# Binding a mixed surface on an ascorbate-specific EIIA protein

A surface of exposed leucines and methionine, interspersed with histidines, serines, aspartates and bare backbone, poses a double problem. A partner must cover the nonpolar groups while accommodating polar neighbours that would otherwise bond to water. Here that surface belongs to the ascorbate-specific PTS system EIIA component from Bacilli, and the partner is a helical minibinder of 69 residues. Every structure and binding effect described here is computed rather than measured.

Target sequence: MLKQYLSEDTMQHKTSVDNWEEAITVAARPLLNKGVIDESYVEAMIDSVEKNGPYIVLKDYFALPHAQAGAGVNEVGMSLLTLEESVDLKGNEVKVFLVLAAVDASAHLDALSEVSQLLMDDEKYEVVLQGDLEKIRQLIEEGNE

Starting binder sequence: LPPENMTRKQLIERIAELYREIKEAAANGDKARAKELMKEMVPVLEELDDPKYFNTLFEVIKILVRMPN

Here is the predicted structure of the unmutated complex.
């Protein structure tokens, strides 16, 4: 799943962004541009964090922005933003934003399971945090467990 | 009882039971058990097909990825 949806055109590296709302918006932009999601999905992700707090922060420095499957989502997609300088997300420092767009429950749950396996592997997690997109691509290409 | 044979109430109760067992496994440092229980939760959530309950899986994942090695 990761290898299928994360490619050069859905992965970005930046020095910094102004705030966590911008981080989510910037991270989601490739999916908007490809028609994978509508603007309403970006708004839904931000609104969900506003209402529910920083629940999208799965592990130190790592957030998985997502909202309800199917609403404003036209296809399954993922996009990645890595930052050199962390942003504050409601009291959490975050450097990596992996946006998840799923059309249904099955795709959503499968994607969550795959992301969990990546984050449970300390070596892979550290590679992702370093933010070198080429190394991250190699990791994704090699590694399904 | 396989999830496809459960009522909606039974599916919800099964999710709650699994969540409690996962928290207990995590408190005991039993990462393998917690992972196994999470995998069991996925088909129950798929059968229920109610987005209101997907946050439960997200909370479970946080527990698992934050467990020490």
């Amino acid at each position: 799943m990761l290898k299928q949806y994360l490619s050069e055109d859905t992965m970005q590296h930046k020095t910094s962004v102004d705030n966590w709302e911008e981080a989510i918006t910037v991270a989601a932009r490739p999916l908007l541009n490809k028609g994978v999601i509508d603007e309403s999905y970006v708004e839904a992700m931000i609104d969900s964090v506003e209402k529910n707090g920083p629940y999208i922060v799965l592990k130190d420095y790592f957030a998985l922005p997502h909202a309800q499957a199917g609403a404003g989502v036209n296809e399954v997609g993922m996009s990645l933003l890595t930052l050199e300088e962390s942003v504050d997300l409601k009291g959490n420092e975050v450097k990596v934003f992996l946006v998840l767009a799923a059309v249904d429950a099955s795709a959503h749950l499968d994607a969550l399971s795959e992301v969990s396996q990546l984050l449970m592997d300390d070596e892979k997690y550290e590679v992702v945090l370093q933010g070198d997109l080429e190394k991250i691509r190699q990791l994704i290409e090699e590694g399904n467990e | 009882l396989p999830p496809e044979n459960m009522t909606r109430k039974q599916l919800i109760e099964r999710i709650a039971e699994l969540y409690r067992e996962i928290k207990e496994a995590a408190a005991n440092g039993d990462k393998a058990r917690a992972k196994e229980l999470m995998k069991e939760m996925v088909p129950v959530l798929e059968e229920l097909d109610d987005p209101k309950y997907f946050n439960t899986l997200f909370e479970v994942i946080k527990i698992l990825v934050r467990m020490p090695n």

Each trial makes its replacements in the incumbent, the best design so far, and is compared with it.

## The face of helix 3 and its flanks

Trial 1 makes F58Q in binder helix 3, where Phe58 lies against target Tyr55, Ile56, Leu58, Leu64, His66 and Leu112. Predicted affinity holds about level, and the incumbent stays. Gln58 still touches target Leu58 and hydrogen-bonds to His66 and the Tyr55 backbone, so polar bonds may compensate for the lost packing.

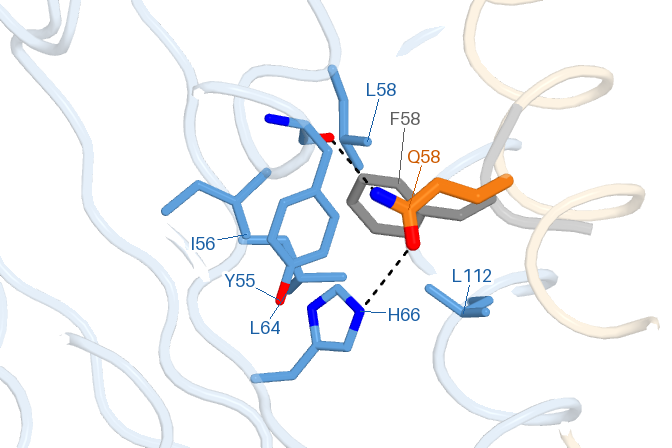
F58Q, with the old side chain in gray, the new one in orange and target residues, including Tyr55, Leu58 and His66, in blue. Each close-up shows one of several predicted models, with close polar atoms joined by dashes; the text goes by what most predictions agree on, which may be fewer bonds.

Trial 2, K31I+F54K, replaces Lys31 of binder helix 2, which rests on target Met120, and Phe54 of helix 3, which covers target Ala105 and Leu109. The pair is expected to reduce affinity and is dropped. The variant cannot be placed reliably on the target. A charge on a nonpolar patch is a plausible cause, but neither replacement is tested alone.

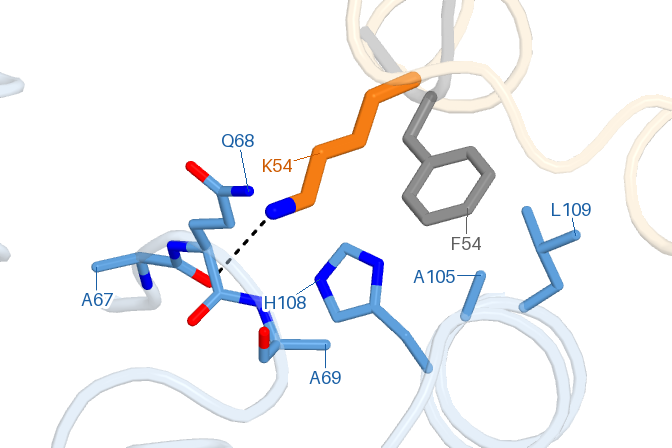
F54K, shown with target residues including Ala105, His108 and Leu109.

In trial 3, R66M removes a helix 3 arginine that hydrogen-bonds to the backbone of target Val57 and Leu58. Predicted affinity falls, so the arginine stays. The modelled complex is uncertain, but a methionine side chain cannot donate hydrogen bonds to that loop, which probably explains the loss.

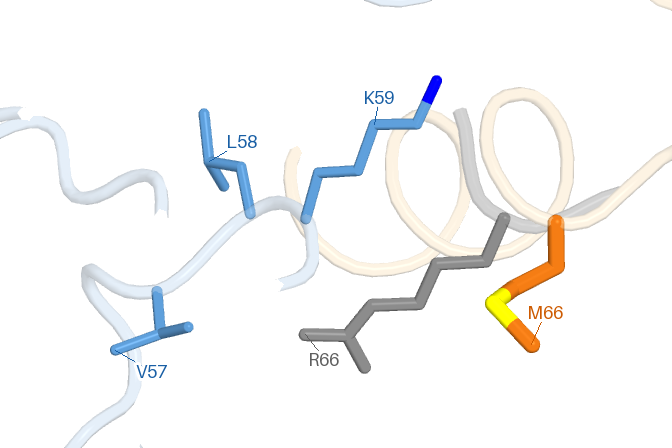
R66M beside target Val57, Leu58 and Lys59.

Trial 4, F58Y, adds a hydroxyl to the binder ring that meets target Tyr55, His66 and the surrounding leucines. Little change in binding is predicted, and phenylalanine remains. Tyr58 hydrogen-bonds to target His66 and His108, but it packs less widely and binder Leu57 loses touch with target Leu109. These effects may cancel.

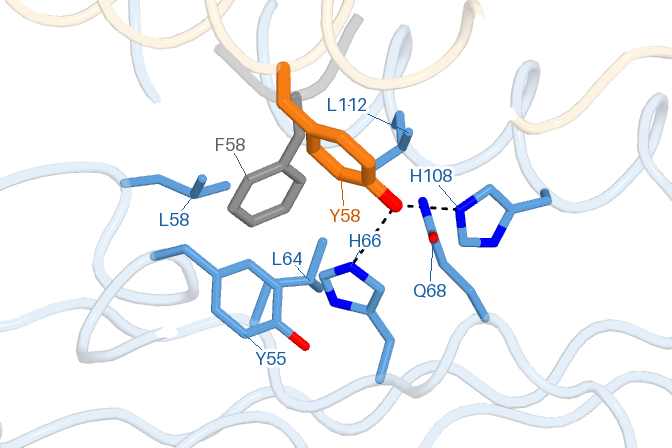
F58Y among target residues including His66, His108 and Leu112.

Trial 5 applies K31R to the binder lysine lying on target Met120. Expected affinity is much the same, and the replacement is not kept. Arg31 bonds to the backbone of that methionine instead of packing against it, apparently an even exchange.

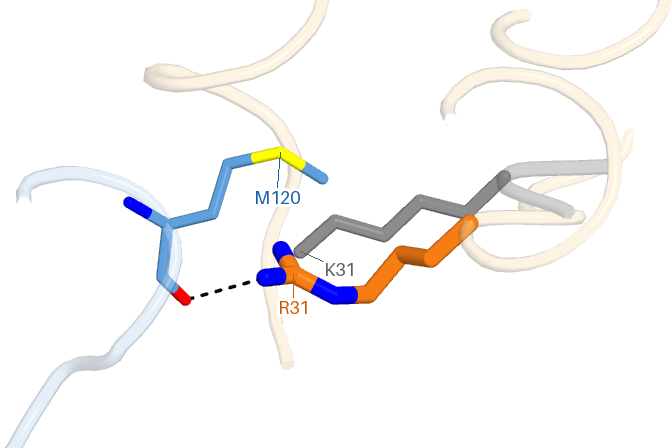
K31R next to target Met120.

Trial 6, P51E+L64Y, alters helix 3, where binder Pro51 grazes target Gln68 and binder Leu64 contacts target Met120. The combination is predicted to diminish binding and is set aside. No dependable binding geometry emerges. Tyrosine may fit poorly against the methionine, or losing proline may alter the start of the helix; the trial cannot distinguish these.

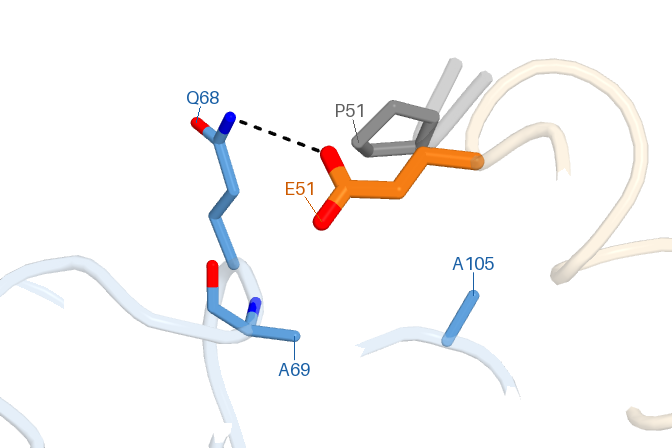
P51E with target Gln68, Ala69 and Ala105.

Trial 7 is K35R+I61R. Binder Lys35 reaches from helix 2 to target Met120, while Ile61 of helix 3 sits on target Leu112 and Ser116. Predicted affinity falls steeply, and the incumbent stands. The new contacts cannot be established. Forcing a long, charged side chain into the isoleucine's seat seems more damaging than exchanging one cation for another, although the two are not separated.

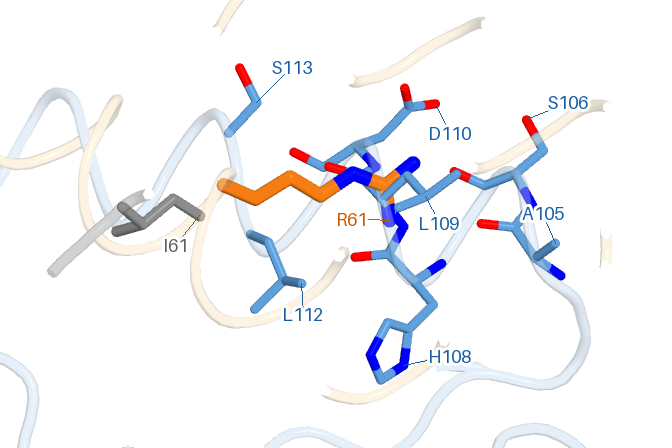
I61R, with the variant laid onto the earlier design's pose, near target residues including Leu109, Leu112 and Ser113.

Trial 8, F58E, puts an acid in place of the binder ring that spans target Tyr55, His66 and their nonpolar neighbours. Predicted affinity scarcely moves, and the incumbent is retained. Glu58 keeps only a hydrogen bond to target His66. That bond may offset some packing, though the contacts do not fully explain such tolerance.

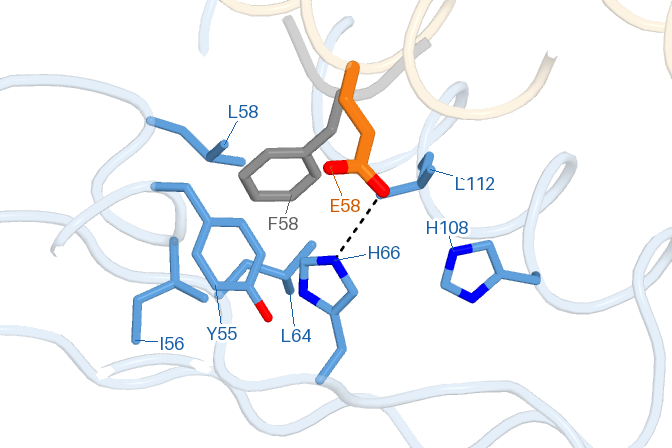
F58E amid target residues including Tyr55, His66 and His108.

Trial 9 makes E59F at a helix 3 position with no persistent target contact. The expected effect on binding is neutral, so glutamate stays. Binder Phe59 finds no lasting partner either, while its neighbours Phe58 and Val65 lose contact with target Leu112 and Ser116, respectively. A ring that covers nothing presumably has little to offer.

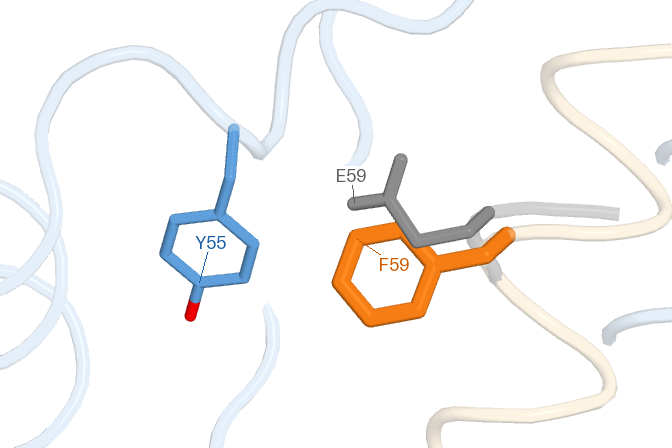
E59F, shown with target Tyr55.

Trial 10, L45H+F58V, changes the helix 2 leucine on target Leu109 and the helix 3 ring beside target His66. Computed affinity stays near the incumbent's, and neither replacement is adopted. Binder His45 still meets target Leu109, whereas Val58 only brushes the pocket the ring occupied. The result suggests that this design depends little on Phe58.

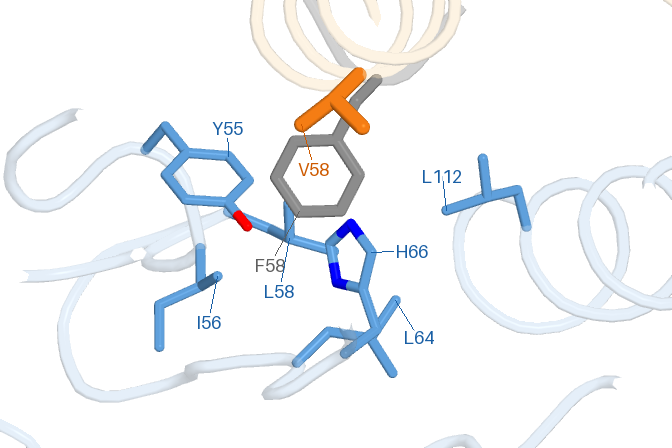
F58V facing target residues including Tyr55, Leu58, His66 and Leu112.

Trial 11, F54M+F58Y, replaces the binder rings that cover target Ala105 and Leu109 and the His66 pocket, respectively. No appreciable shift in affinity is predicted, and both phenylalanines remain. Met54 lies against target His108 and Leu109, and Tyr58 again bonds to both histidines. Methionine seems to preserve enough nonpolar cover.

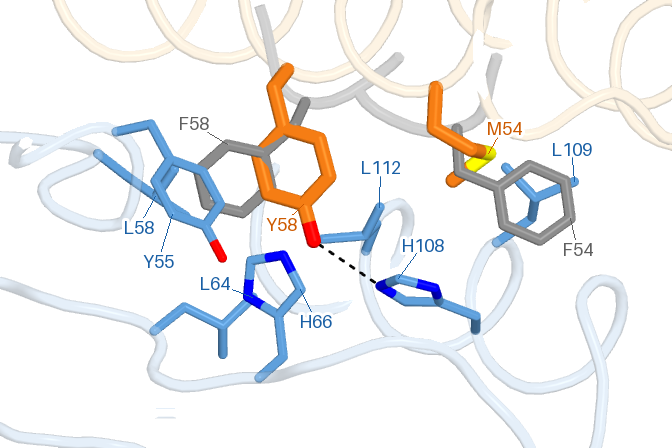
F54M+F58Y with target residues including His66, His108 and Leu109.

## The target helix from Leu109 to Gln117

Trial 12 makes L57F in helix 3, where binder Leu57 touches target Leu109 and Leu112. Predicted affinity rises sharply, and the variant becomes the incumbent. Phe57 meets the same leucines, and its broader face probably fills the space against them better. Adjustments nearby may contribute: binder Asp49 now hydrogen-bonds to target Ser106 and binder Pro51 meets target Ala105, although binder Glu46, Phe54 and Phe58 each give up some packing.

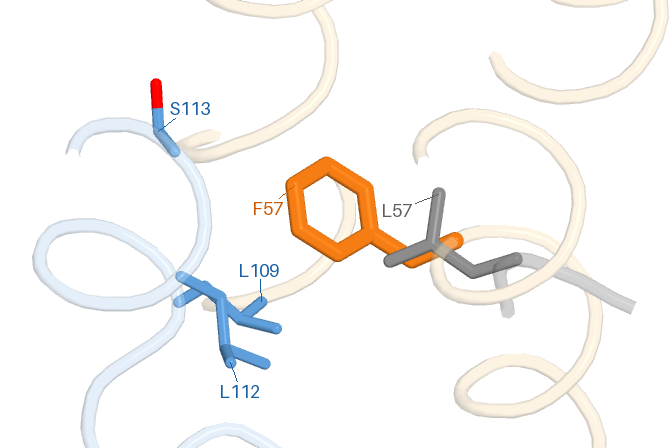
L57F against target Leu109, Leu112 and Ser113.

In trial 13, M38Y replaces a helix 2 methionine lying across target Ser113 and Ser116. The change is expected to reduce affinity and is not carried forward. Tyr38 gains a hydrogen bond to target Ser113, but binder Lys35 and Glu46 lose their packing against target Gln117 and Ser106. The rigid ring may seat helix 2 less well than flexible methionine does.

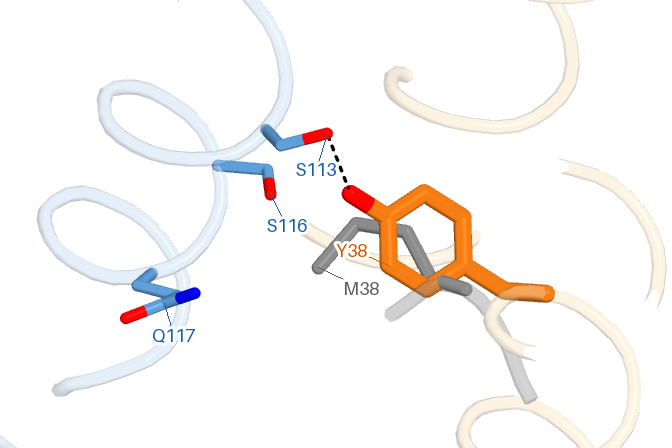
M38Y beside target Ser113, Ser116 and Gln117.

## The His66 pocket and the surface around Leu109

Trial 14 combines K39L+F58W. Binder Lys39, in helix 2, only skims target Ser113 and Gln117, while Phe58 contacts target Tyr55, Ile56, Leu58, Leu64 and His66. The pair is predicted to boost binding, and both replacements enter the incumbent. Leu39 remains marginal, whereas Trp58 keeps most of the old ring's partners and reaches target Leu112. Binder Glu46 also takes over from Asp49 in bonding to target Ser106. The larger ring is a plausible contributor, but the gain belongs to the pair.

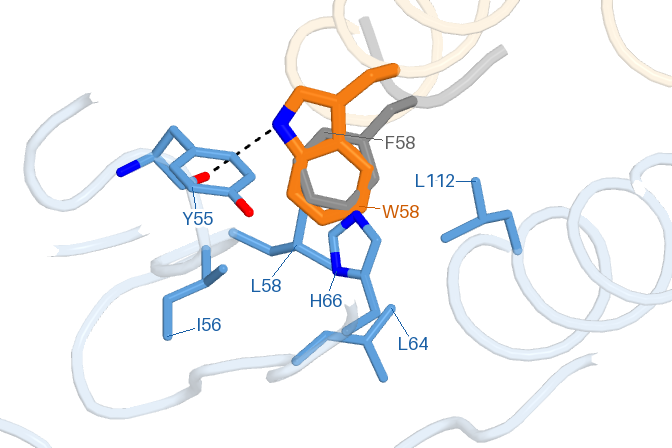
F58W among target residues including Tyr55, Leu64, His66 and Leu112.

Trial 15 is E46K+W58Y. Binder Glu46, in helix 2, hydrogen-bonds to target Ser106 but sits near the negative charge of Asp110; binder Trp58 occupies the His66 pocket. Predicted affinity is essentially unchanged, so the incumbent stays. Lys46 forms a salt bridge with target Asp110, while Tyr58 bonds to the target's Tyr55 backbone but lacks the contact with target Leu64. A gain at one position could be masking a loss at the other.

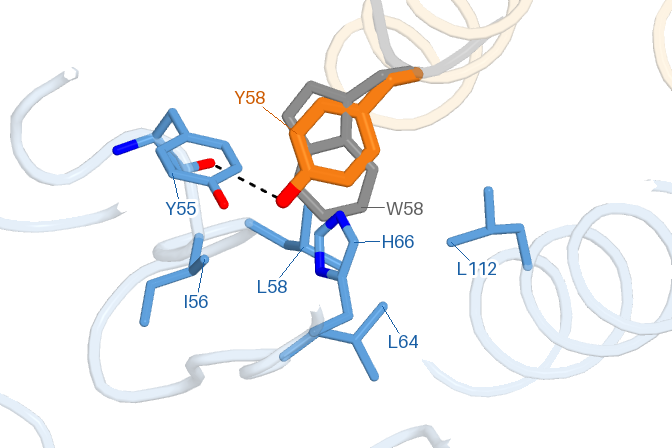
W58Y with target residues including Tyr55, Leu64 and His66.

Trial 16 makes E46K alone, replacing the same glutamate beside target Ser106 and Asp110. This is expected to enhance affinity, and it gives a new incumbent. Lys46 rests on the serine and pairs with the aspartate, probably turning repulsion into attraction. Comparison with trial 15 also suggests that tryptophan suits binder position 58 better than tyrosine in this background.

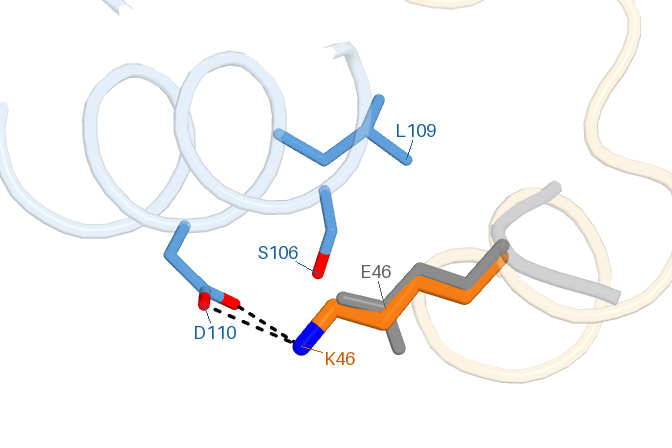
E46K near target Ser106, Leu109 and Asp110.

Trial 17, F57Y+N69R, alters the binder ring on target Leu109, Leu112 and Ser113, along with the terminal asparagine that hydrogen-bonds to target Asp122. Predicted affinity falls, and neither replacement is kept. Tyr57 retains the leucines but loses the serine, and Arg69 touches the aspartate without a hydrogen bond or salt bridge. Either a hydroxyl in nonpolar surroundings or the lost bond could be responsible.

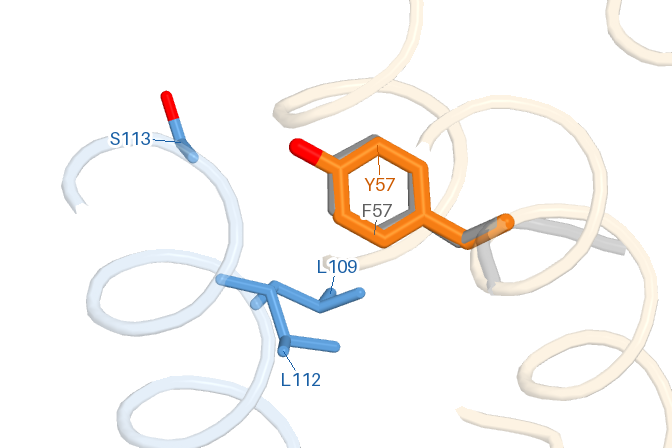
F57Y alongside target Leu109, Leu112 and Ser113.

Trial 18, F57L, restores the starting leucine where binder Phe57 covers target Leu109, Leu112 and Ser113. The reversal is predicted to diminish binding, so phenylalanine stays. Leu57 reaches the leucines but not the serine, and renewed contact between binder Phe54 and target Leu109 evidently does not compensate. As in trial 12, the larger nonpolar side chain appears to fit better.

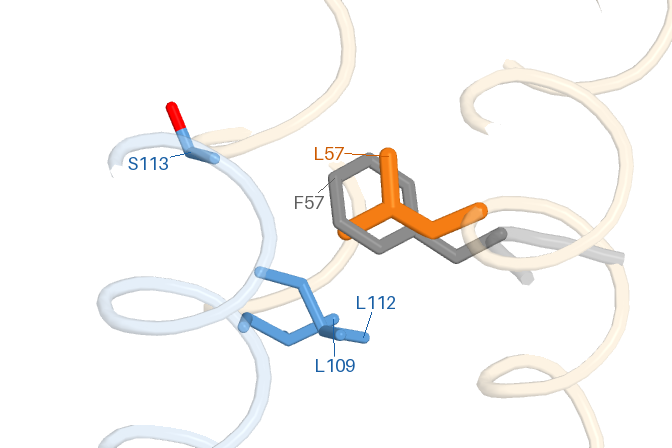
F57L with target Leu109, Leu112 and Ser113.

## The interface as a whole

The best design is that of trial 16, carrying K39L+E46K+L57F+F58W. Its predicted affinity is far above that of the start, and its interface is modelled with confidence.

Final binder sequence: LPPENMTRKQLIERIAELYREIKEAAANGDKARAKELMLEMVPVLKELDDPKYFNTFWEVIKILVRMPN

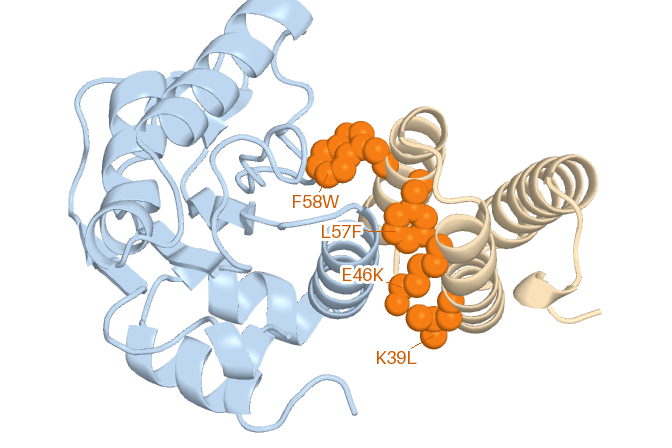
The whole final complex, with the target in pale blue, the binder in pale orange and side chains that differ from the start as orange spheres.

The predictions favor a nonpolar face on binder helix 3, centred on Phe57 over target Leu109 and Leu112. Binder Phe54, Ile61, Leu64 and Val65 extend that face from target His108 to Met120, though their individual contributions are not isolated. Binder position 58 is more permissive, accepting both polar and nonpolar side chains beside target His66, with tryptophan preferred to tyrosine in the final background.

Around this face, the predictions favor side chains matched to particular partners: a cation at binder position 46 for target Asp110, Arg66 for the backbone of target Val57 and Leu58, and flexible Met38 against target Ser113. Binder Asn69 supplies a modelled hydrogen bond to target Asp122 that arginine, despite its complementary charge, does not reproduce.

They argue against an acid at binder position 46, leucine at 57, tyrosine at 38 and the loss of hydrogen-bond donors at 66. On the less direct evidence of paired replacements, they also discourage positive charges at 54 and 61 and tyrosine at 57 or 64.